Researcher: The target is a cupin domain-containing protein from Bacteroidota.

Target sequence: MGDAFLTPLVAKDHNNNFSAGSVMFEPGARTNWHTHPSGQVLLVIEGNGIYQEKGKQAQAIKKGDVVNIPEDIEHWDGATASSALICRKL

Starting nanobody, numbered sequentially along the chain: QVQLVESGGGLVQAGGSLRLSCAASGRTSSIIVMGWFRQAPGKEREFVAVVFRKSGGTDYAHSVKGRFTISRDNAKNTVYLQMNSLKPEDTAVYYCAVIVRTPSFRAKIYWGQGTQVTVSS

The two are predicted to dock like this:
Amino acid sequence: MGDAFLTPLVAKDHNNNFSAGSVMFEPGARTNWHTHPSGQVLLVIEGNGIYQEKGKQAQAIKKGDVVNIPEDIEHWDGATASSALICRKL
Amino acid sequence: QVQLVESGGGLVQAGGSLRLSCAASGRTSSIIVMGWFRQAPGKEREFVAVVFRKSGGTDYAHSVKGRFTISRDNAKNTVYLQMNSLKPEDTAVYYCAVIVRTPSFRAKIYWGQGTQVTVSS
Repeated sequence: MGDAFLTPLVAKDHNNNFSAGSVMFEPGARTNWHTHPSGQVLLVIEGNGIYQEKGKQAQAIKKGDVVNIPEDIEHWDGATASSALICRKL
Repeated sequence: QVQLVESGGGLVQAGGSLRLSCAASGRTSSIIVMGWFRQAPGKEREFVAVVFRKSGGTDYAHSVKGRFTISRDNAKNTVYLQMNSLKPEDTAVYYCAVIVRTPSFRAKIYWGQGTQVTVSS
């Protein structure tokens, strides 16, 4: 599976500990299936990745893409096998 | 389509302040996020700050947190960036950006033409 460095959405309630909106996935790393109660916007800063909503086909994402993740939609995101992925989670 | 017009850039001494404005026009009803990015010469465009249109939630790059404040006026479809305690490393072209919901999982981002901010020592 590879390593992923995730910042939980709930961390937005803290004073800013966050570089917090940015996540780096090593090649092949991904999140588990999960949801965001208020939704999420994912900005792809570098590299190539994969985004999949439950029940739908996985979709490629790349530098410059903006992913709008609706509230309560189960999904996962991560890097492709051949590239790291850096994204900002809003 | 959405058009963005930035203003408020300029030359300022280190430690000073500037306030940027960005007015959105056109098909603004599907805007979900408004924000600012910047690009210094020879560097990649980097995130600065965003605000969510509906909730008002904000997020900032680590390098500007505590010094910059993003705010908005939804009635005017305008976003502001108050930049305090400016440093020479804040010198860049600042770009307004809006993120617009679409029917697909891919949202669309629109960019302004940019406004120059120069911080002299």

All structures and binding outcomes here are computed by a model rather than measured.

The first trial changes the binder's isoleucine 32 to leucine, isoleucine 99 to tyrosine and phenylalanine 105 to methionine. What happens?

Modeller: It is predicted to bind much worse than its parent, the starting design. In CDR3, Phe105 lies against the target's Tyr51, Gln59 and Val67, with a backbone hydrogen bond to Asn68. The binder's Ile99 rests on target Val66, while Ile32 only grazes the target. The variant has no reliable pose, so no single change can be blamed.

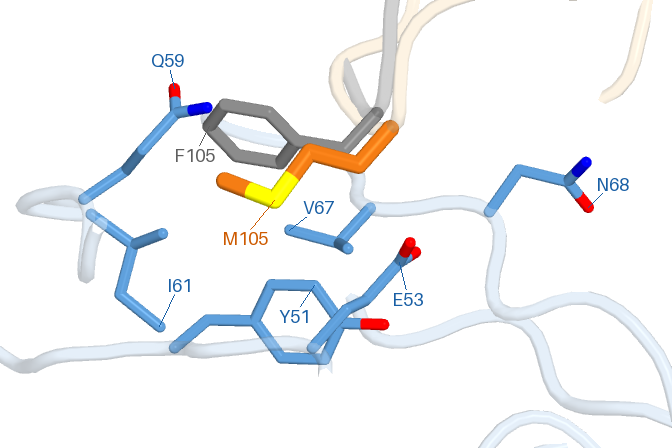
Phenylalanine 105 to methionine near target Tyr51, Gln59 and Val67, with the old side chain gray, the new one orange and target residues blue. These views use one predicted model apiece and draw its polar contacts as dashes; the text follows the consensus of the predictions, so the two can differ.

Researcher: What about isoleucine 99 to leucine with arginine 101 to glutamine?

Modeller: Predicted binding is much worse, again without a dependable pose. Leucine branches differently and might fit target Val66 poorly, but losing Arg101, which brushes target Asn68, could also matter.

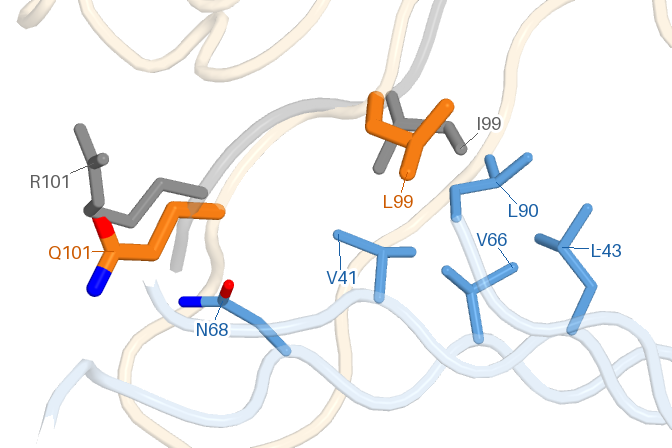
Isoleucine 99 to leucine and arginine 101 to glutamine, with target Val66 and Asn68.

Researcher: And phenylalanine 52 to asparagine, in CDR2?

Modeller: This is predicted to bind better and becomes the parent. Phe52 packs against target Leu90, whereas Asn52 makes no lasting contact. The contacts don't explain the gain, though the ring is evidently dispensable.

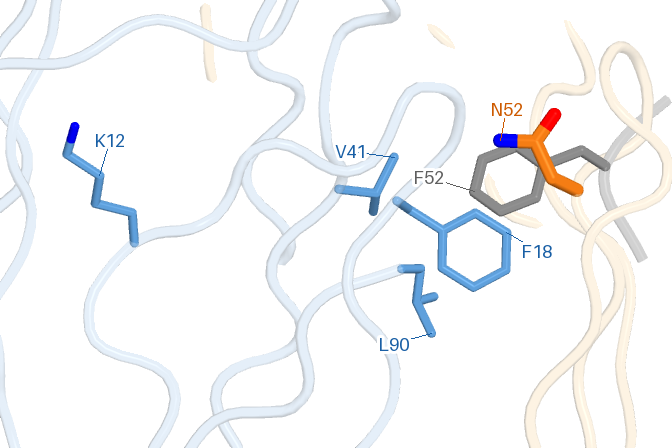
Phenylalanine 52 to asparagine, with target Val41 and Leu90.

Researcher: Next is valine 33 to isoleucine, in CDR1.

Modeller: Predicted binding is about the same, so the parent stays. The longer side chain keeps valine's contact with target Leu90 and also reaches Val41 as the pose shifts, without a clear benefit.

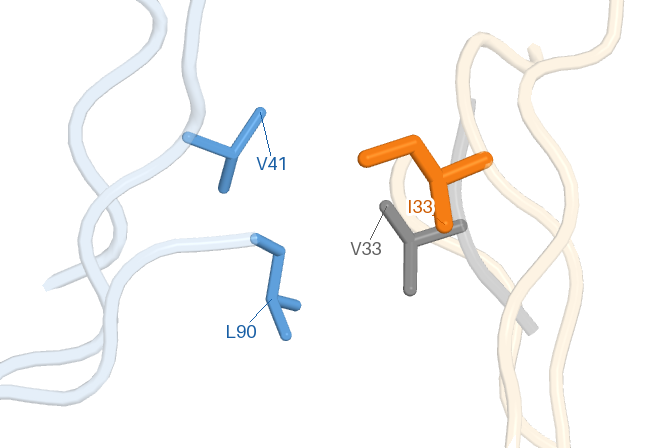
Valine 33 to isoleucine, with target Val41 and Leu90.

Researcher: How about arginine 53 to tryptophan, arginine 101 to lysine and phenylalanine 105 to proline?

Modeller: The trio is predicted to bind worse. Pro105 keeps the backbone bond to target Asn68 but gives up the ring's packing, and the pose moves. Binder position 53 stays clear of the target, and 101 still just grazes it. Lost packing may contribute, but this trial doesn't isolate it.

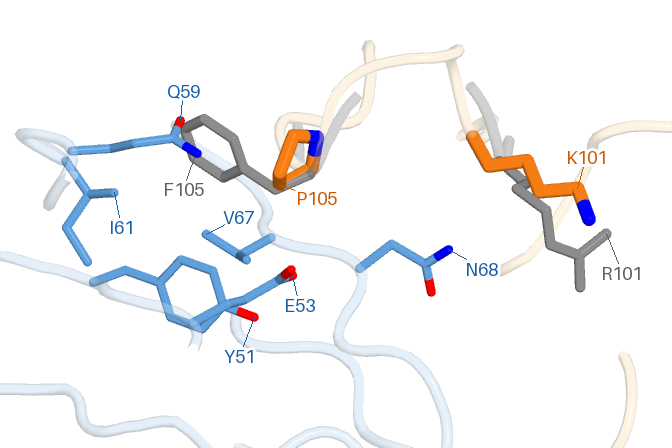
Phenylalanine 105 to proline and arginine 101 to lysine, with target Tyr51, Gln59 and Asn68.

Researcher: Serine 55 to alanine with phenylalanine 105 to leucine?

Modeller: That pair is also predicted to bind worse. In a shifted pose, Leu105 sits on target Asp65 and Val67, and its backbone bonds to Val66 instead of Asn68. The binder's Ala107 loses its own backbone bond to Val66, and Arg106 loses its bond to target Ala60. New contacts, including Ala55 on target Ser38, apparently don't make up for the displaced loop.

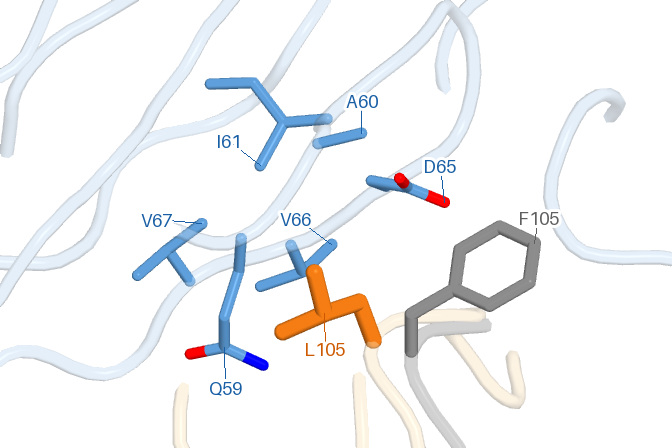
Phenylalanine 105 to leucine near target Asp65, Val66 and Val67, with the old binder laid onto the new pose.

Researcher: What do isoleucine 32 to leucine and arginine 106 to glutamate do?

Modeller: They are predicted to bind much worse, and no convincing pose emerges. In the parent, Arg106 forms a salt bridge with target Asp65 and a hydrogen bond to the Ala60 backbone. Glutamate could repel Asp65, though disturbing Ile32, which here packs on target Val41 and Asn68, is another possible cause.

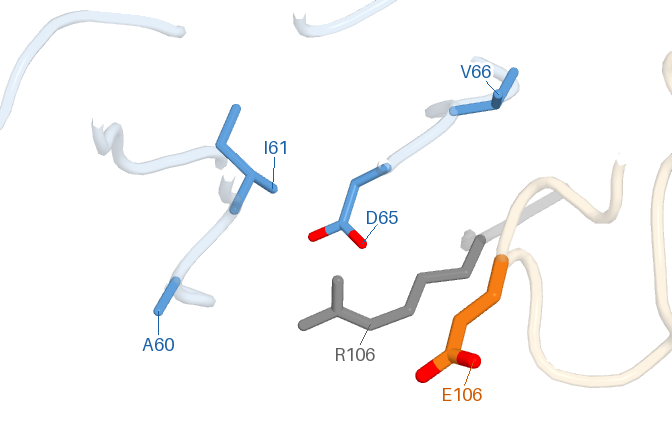
Arginine 106 to glutamate near target Ala60 and Asp65, with the variant laid onto the earlier design's pose.

Researcher: Now valine 33 to isoleucine, arginine 106 to leucine and isoleucine 109 to leucine.

Modeller: This trial is predicted to bind better, and all three changes carry forward. The pose shifts, Ile33 adds target Val41 to its Leu90 contact, and Leu106 trades arginine's polar bonds for packing against Asp65. Binder position 109 only skims target Val66 either way. Ile33 alone made little difference earlier, which points to the other two changes or the combination.

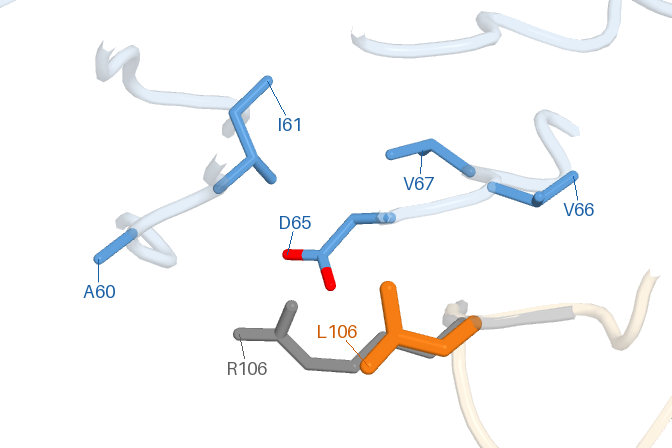
Arginine 106 to leucine, with target Ala60, Ile61 and Asp65.

Researcher: On that parent, phenylalanine 105 to histidine?

Modeller: Much worse binding is predicted, with no trustworthy pose. Histidine keeps a flat ring but is smaller and more polar, so it may be a poor substitute against target Tyr51 and Val67.

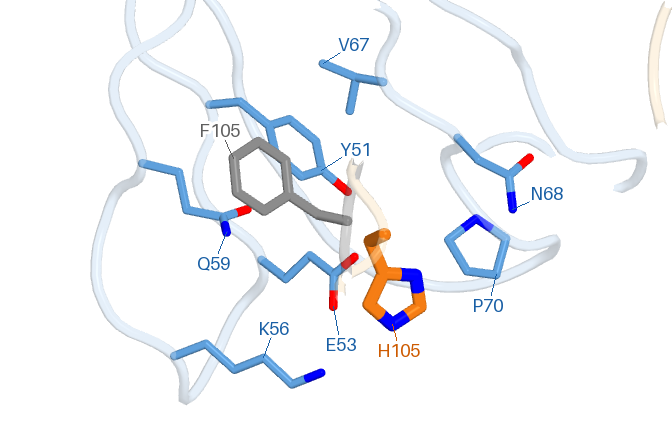
Phenylalanine 105 to histidine, with target Tyr51, Gln59 and Val67.

Researcher: And phenylalanine 105 to leucine by itself?

Modeller: It too is predicted to bind much worse, and its placement is uncertain. Being hydrophobic is apparently not enough to replace the ring against target Tyr51, Gln59 and Val67.

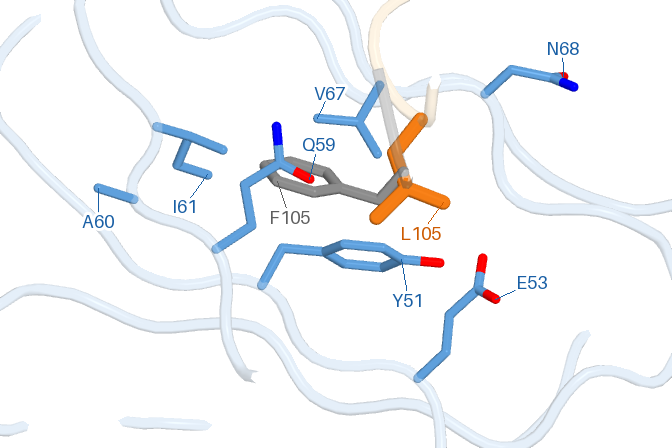
Phenylalanine 105 to leucine, with target Tyr51, Gln59 and Val67.

Researcher: What about phenylalanine 105 to isoleucine?

Modeller: The prediction is worse binding, though less severely than with leucine. Ile105 retains target Tyr51, Gln59 and the Asn68 backbone bond but loses Val67. The pose shifts, and the binder's Ile99 comes off target Val41. The difference from leucine suggests that shape matters here.

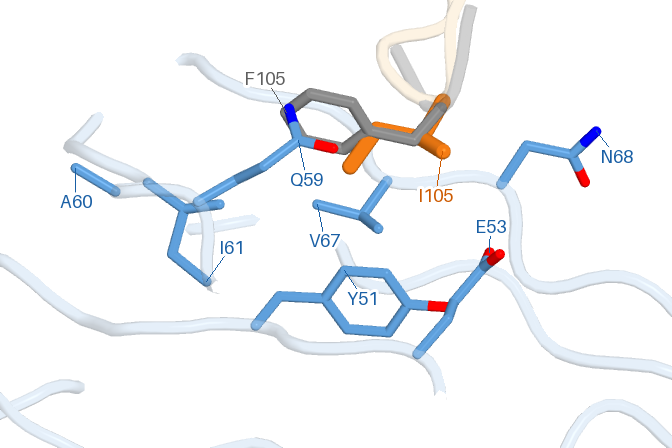
Phenylalanine 105 to isoleucine, with target Tyr51, Gln59 and Val67.

Researcher: Next, asparagine 52 to lysine with phenylalanine 105 to proline.

Modeller: The pair is predicted to bind better and becomes the parent. Pro105 keeps only target Tyr51 and the Asn68 backbone bond, while Lys52 brushes Leu90 where asparagine brushed Ser38. In the shifted pose, the binder's Glu44 gains a salt bridge with target Lys63 and Leu106 reaches Gln59, although Ile99 leaves Val41. The new seating may explain the gain, but neither change can take sole credit, and proline fared worse in different company.

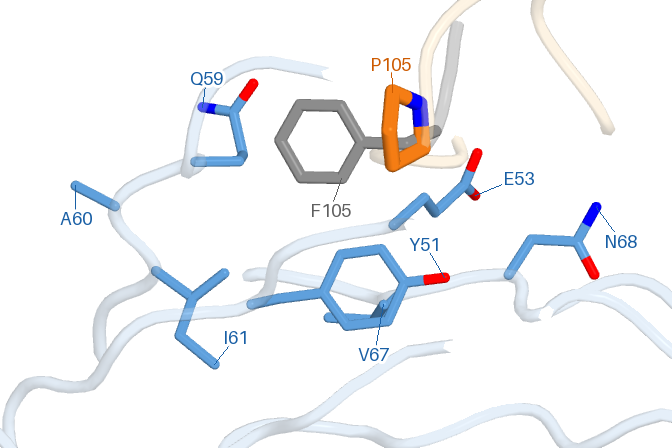
Phenylalanine 105 to proline, with target Tyr51, Gln59 and Asn68.

Researcher: Isoleucine 32 to valine with leucine 106 to methionine?

Modeller: Predicted binding is much worse. Met106 keeps target Asp65 but exchanges Gln59 for Ile61. Val32 grazes the same target residues as before, and Ile99 regains Val41. These modest differences don't account for so large a drop.

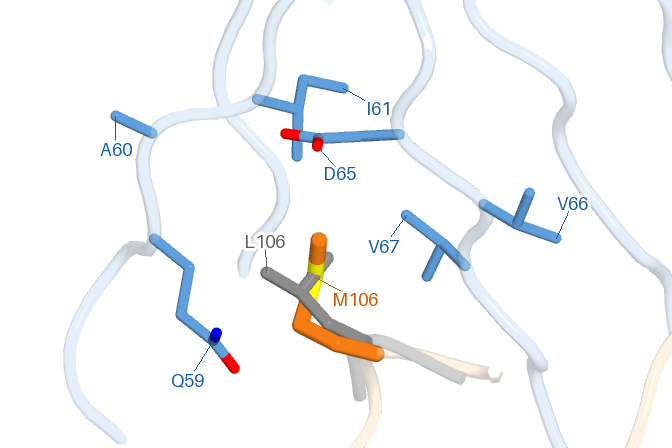
Leucine 106 to methionine, with target Gln59, Ile61 and Asp65.

Researcher: How does proline 105 to valine fare?

Modeller: It is predicted to bind about as well, and proline stays. Valine preserves the packing on target Tyr51 and the Asn68 backbone bond, though Leu106 loses target Gln59. A compact nonpolar residue seems sufficient in this parent, even without proline's ring.

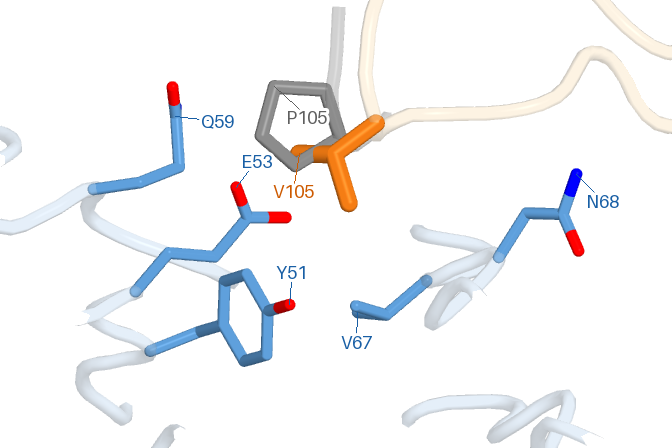
Proline 105 to valine, with target Tyr51 and Asn68.

Researcher: Then arginine 101 to lysine, proline 105 to glutamine and alanine 107 to tryptophan?

Modeller: Together they are predicted to bind much worse. Gln105 leaves target Tyr51 and adds hydrogen bonds to Glu53 and Asn68. Trp107 keeps target Val66 and reaches Asn68, while Lys101 loses touch. As the pose moves, other contacts form, but the binder's Ile33, Glu44 and Phe47 lose target Val41, Lys63 and Leu90, respectively. The loop's gains may come at the expense of the wider interface.

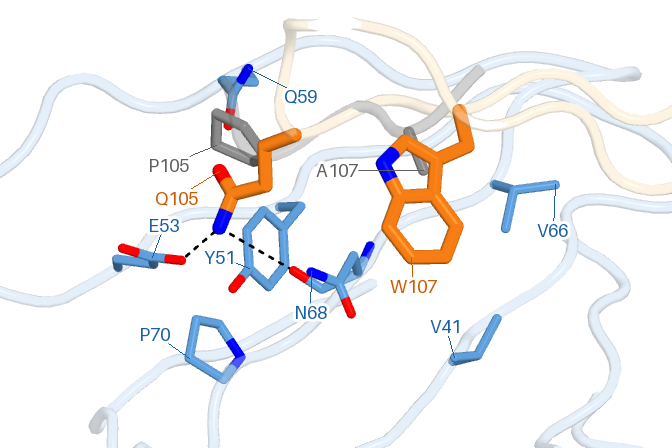
Proline 105 to glutamine and alanine 107 to tryptophan, with target Tyr51, Glu53, Val66 and Asn68.

Researcher: What about leucine 106 to arginine?

Modeller: This reversal is predicted to bind much worse. Arginine replaces leucine's packing with a salt bridge to target Asp65 and hydrogen bonds to Gln59 and the Ala60 backbone. However, the pose shifts and the binder's Glu44 loses target Lys63. The new bonds may not repay that loss and the cost of stripping water from charged groups.

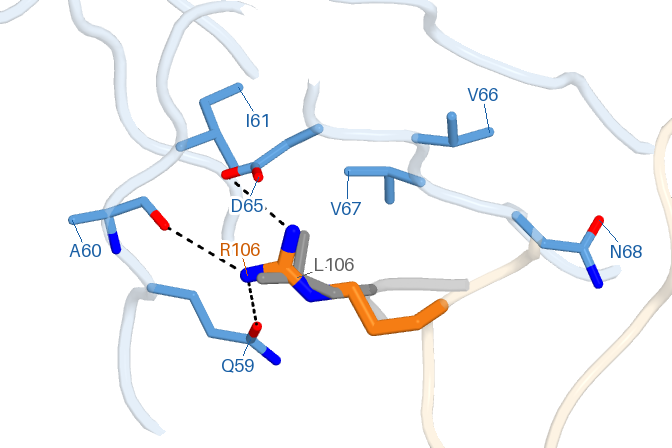
Leucine 106 to arginine, with target Gln59, Ala60 and Asp65.

Researcher: And isoleucine 33 to phenylalanine with isoleucine 99 to valine?

Modeller: Much worse binding is predicted. Both positions keep their partners, target Val41 and Leu90 for Phe33 and Val66 for Val99, but the binder's Val50 loses Leu90. The ring may crowd that patch, or the shorter valine may fit more loosely.

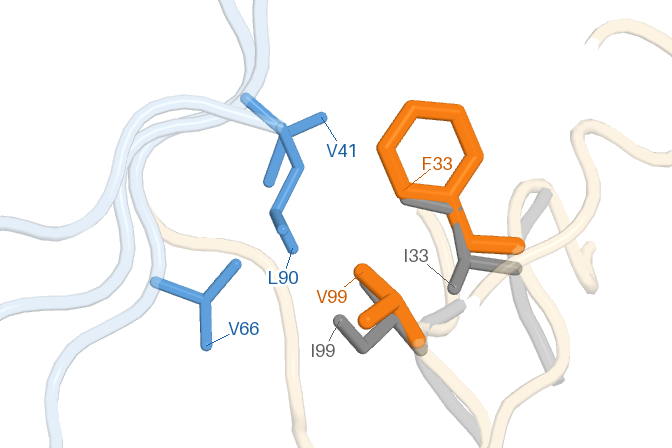
Isoleucine 33 to phenylalanine and isoleucine 99 to valine, with target Val41, Val66 and Leu90.

Researcher: Which design is best overall?

Modeller: The one carrying Ile33, Lys52, Pro105, Leu106 and Leu109. It is predicted to bind much better than the starting design, with a confidently modelled interface.

Its sequence: QVQLVESGGGLVQAGGSLRLSCAASGRTSSIIIMGWFRQAPGKEREFVAVVKRKSGGTDYAHSVKGRFTISRDNAKNTVYLQMNSLKPEDTAVYYCAVIVRTPSPLAKLYWGQGTQVTVSS

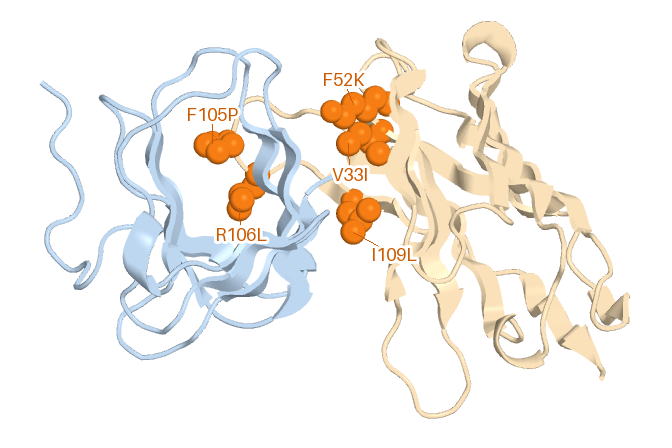
The final complex, with the target pale blue, the binder pale orange and side chains that differ from the start as orange spheres.

Researcher: What does this target want from a binder?

Modeller: The predictions favor a CDR3 laid along the target's strand, with backbone bonds from binder 105 to Asn68 and from Ala107 to Val66. Compact proline or valine suits 105 in the final setting, against target Tyr51. Phenylalanine served in earlier parents, where histidine, leucine and isoleucine each fell short of it. At 106, leucine against target Gln59 and Asp65 is favored over arginine, despite arginine's salt bridge.

Nonpolar packing carries much of the rest: binder Ile99 and Leu109 on target Val66, Ile33 on Val41 and Leu90, Phe47 and Val50 on Leu90, and Phe37 on Leu43. The binder's acidic Glu44 and Asp59 pair with target Lys63 and Arg88, and binder position 52 needs no aromatic ring.

The predictions suggest caution with replacing Ile32 or Ile99, adding bulk at 33 or 107, and placing an acid at 106, though those changes only appear in combinations. Above all, they disfavor gaining polar bonds in the loop at the cost of contacts elsewhere.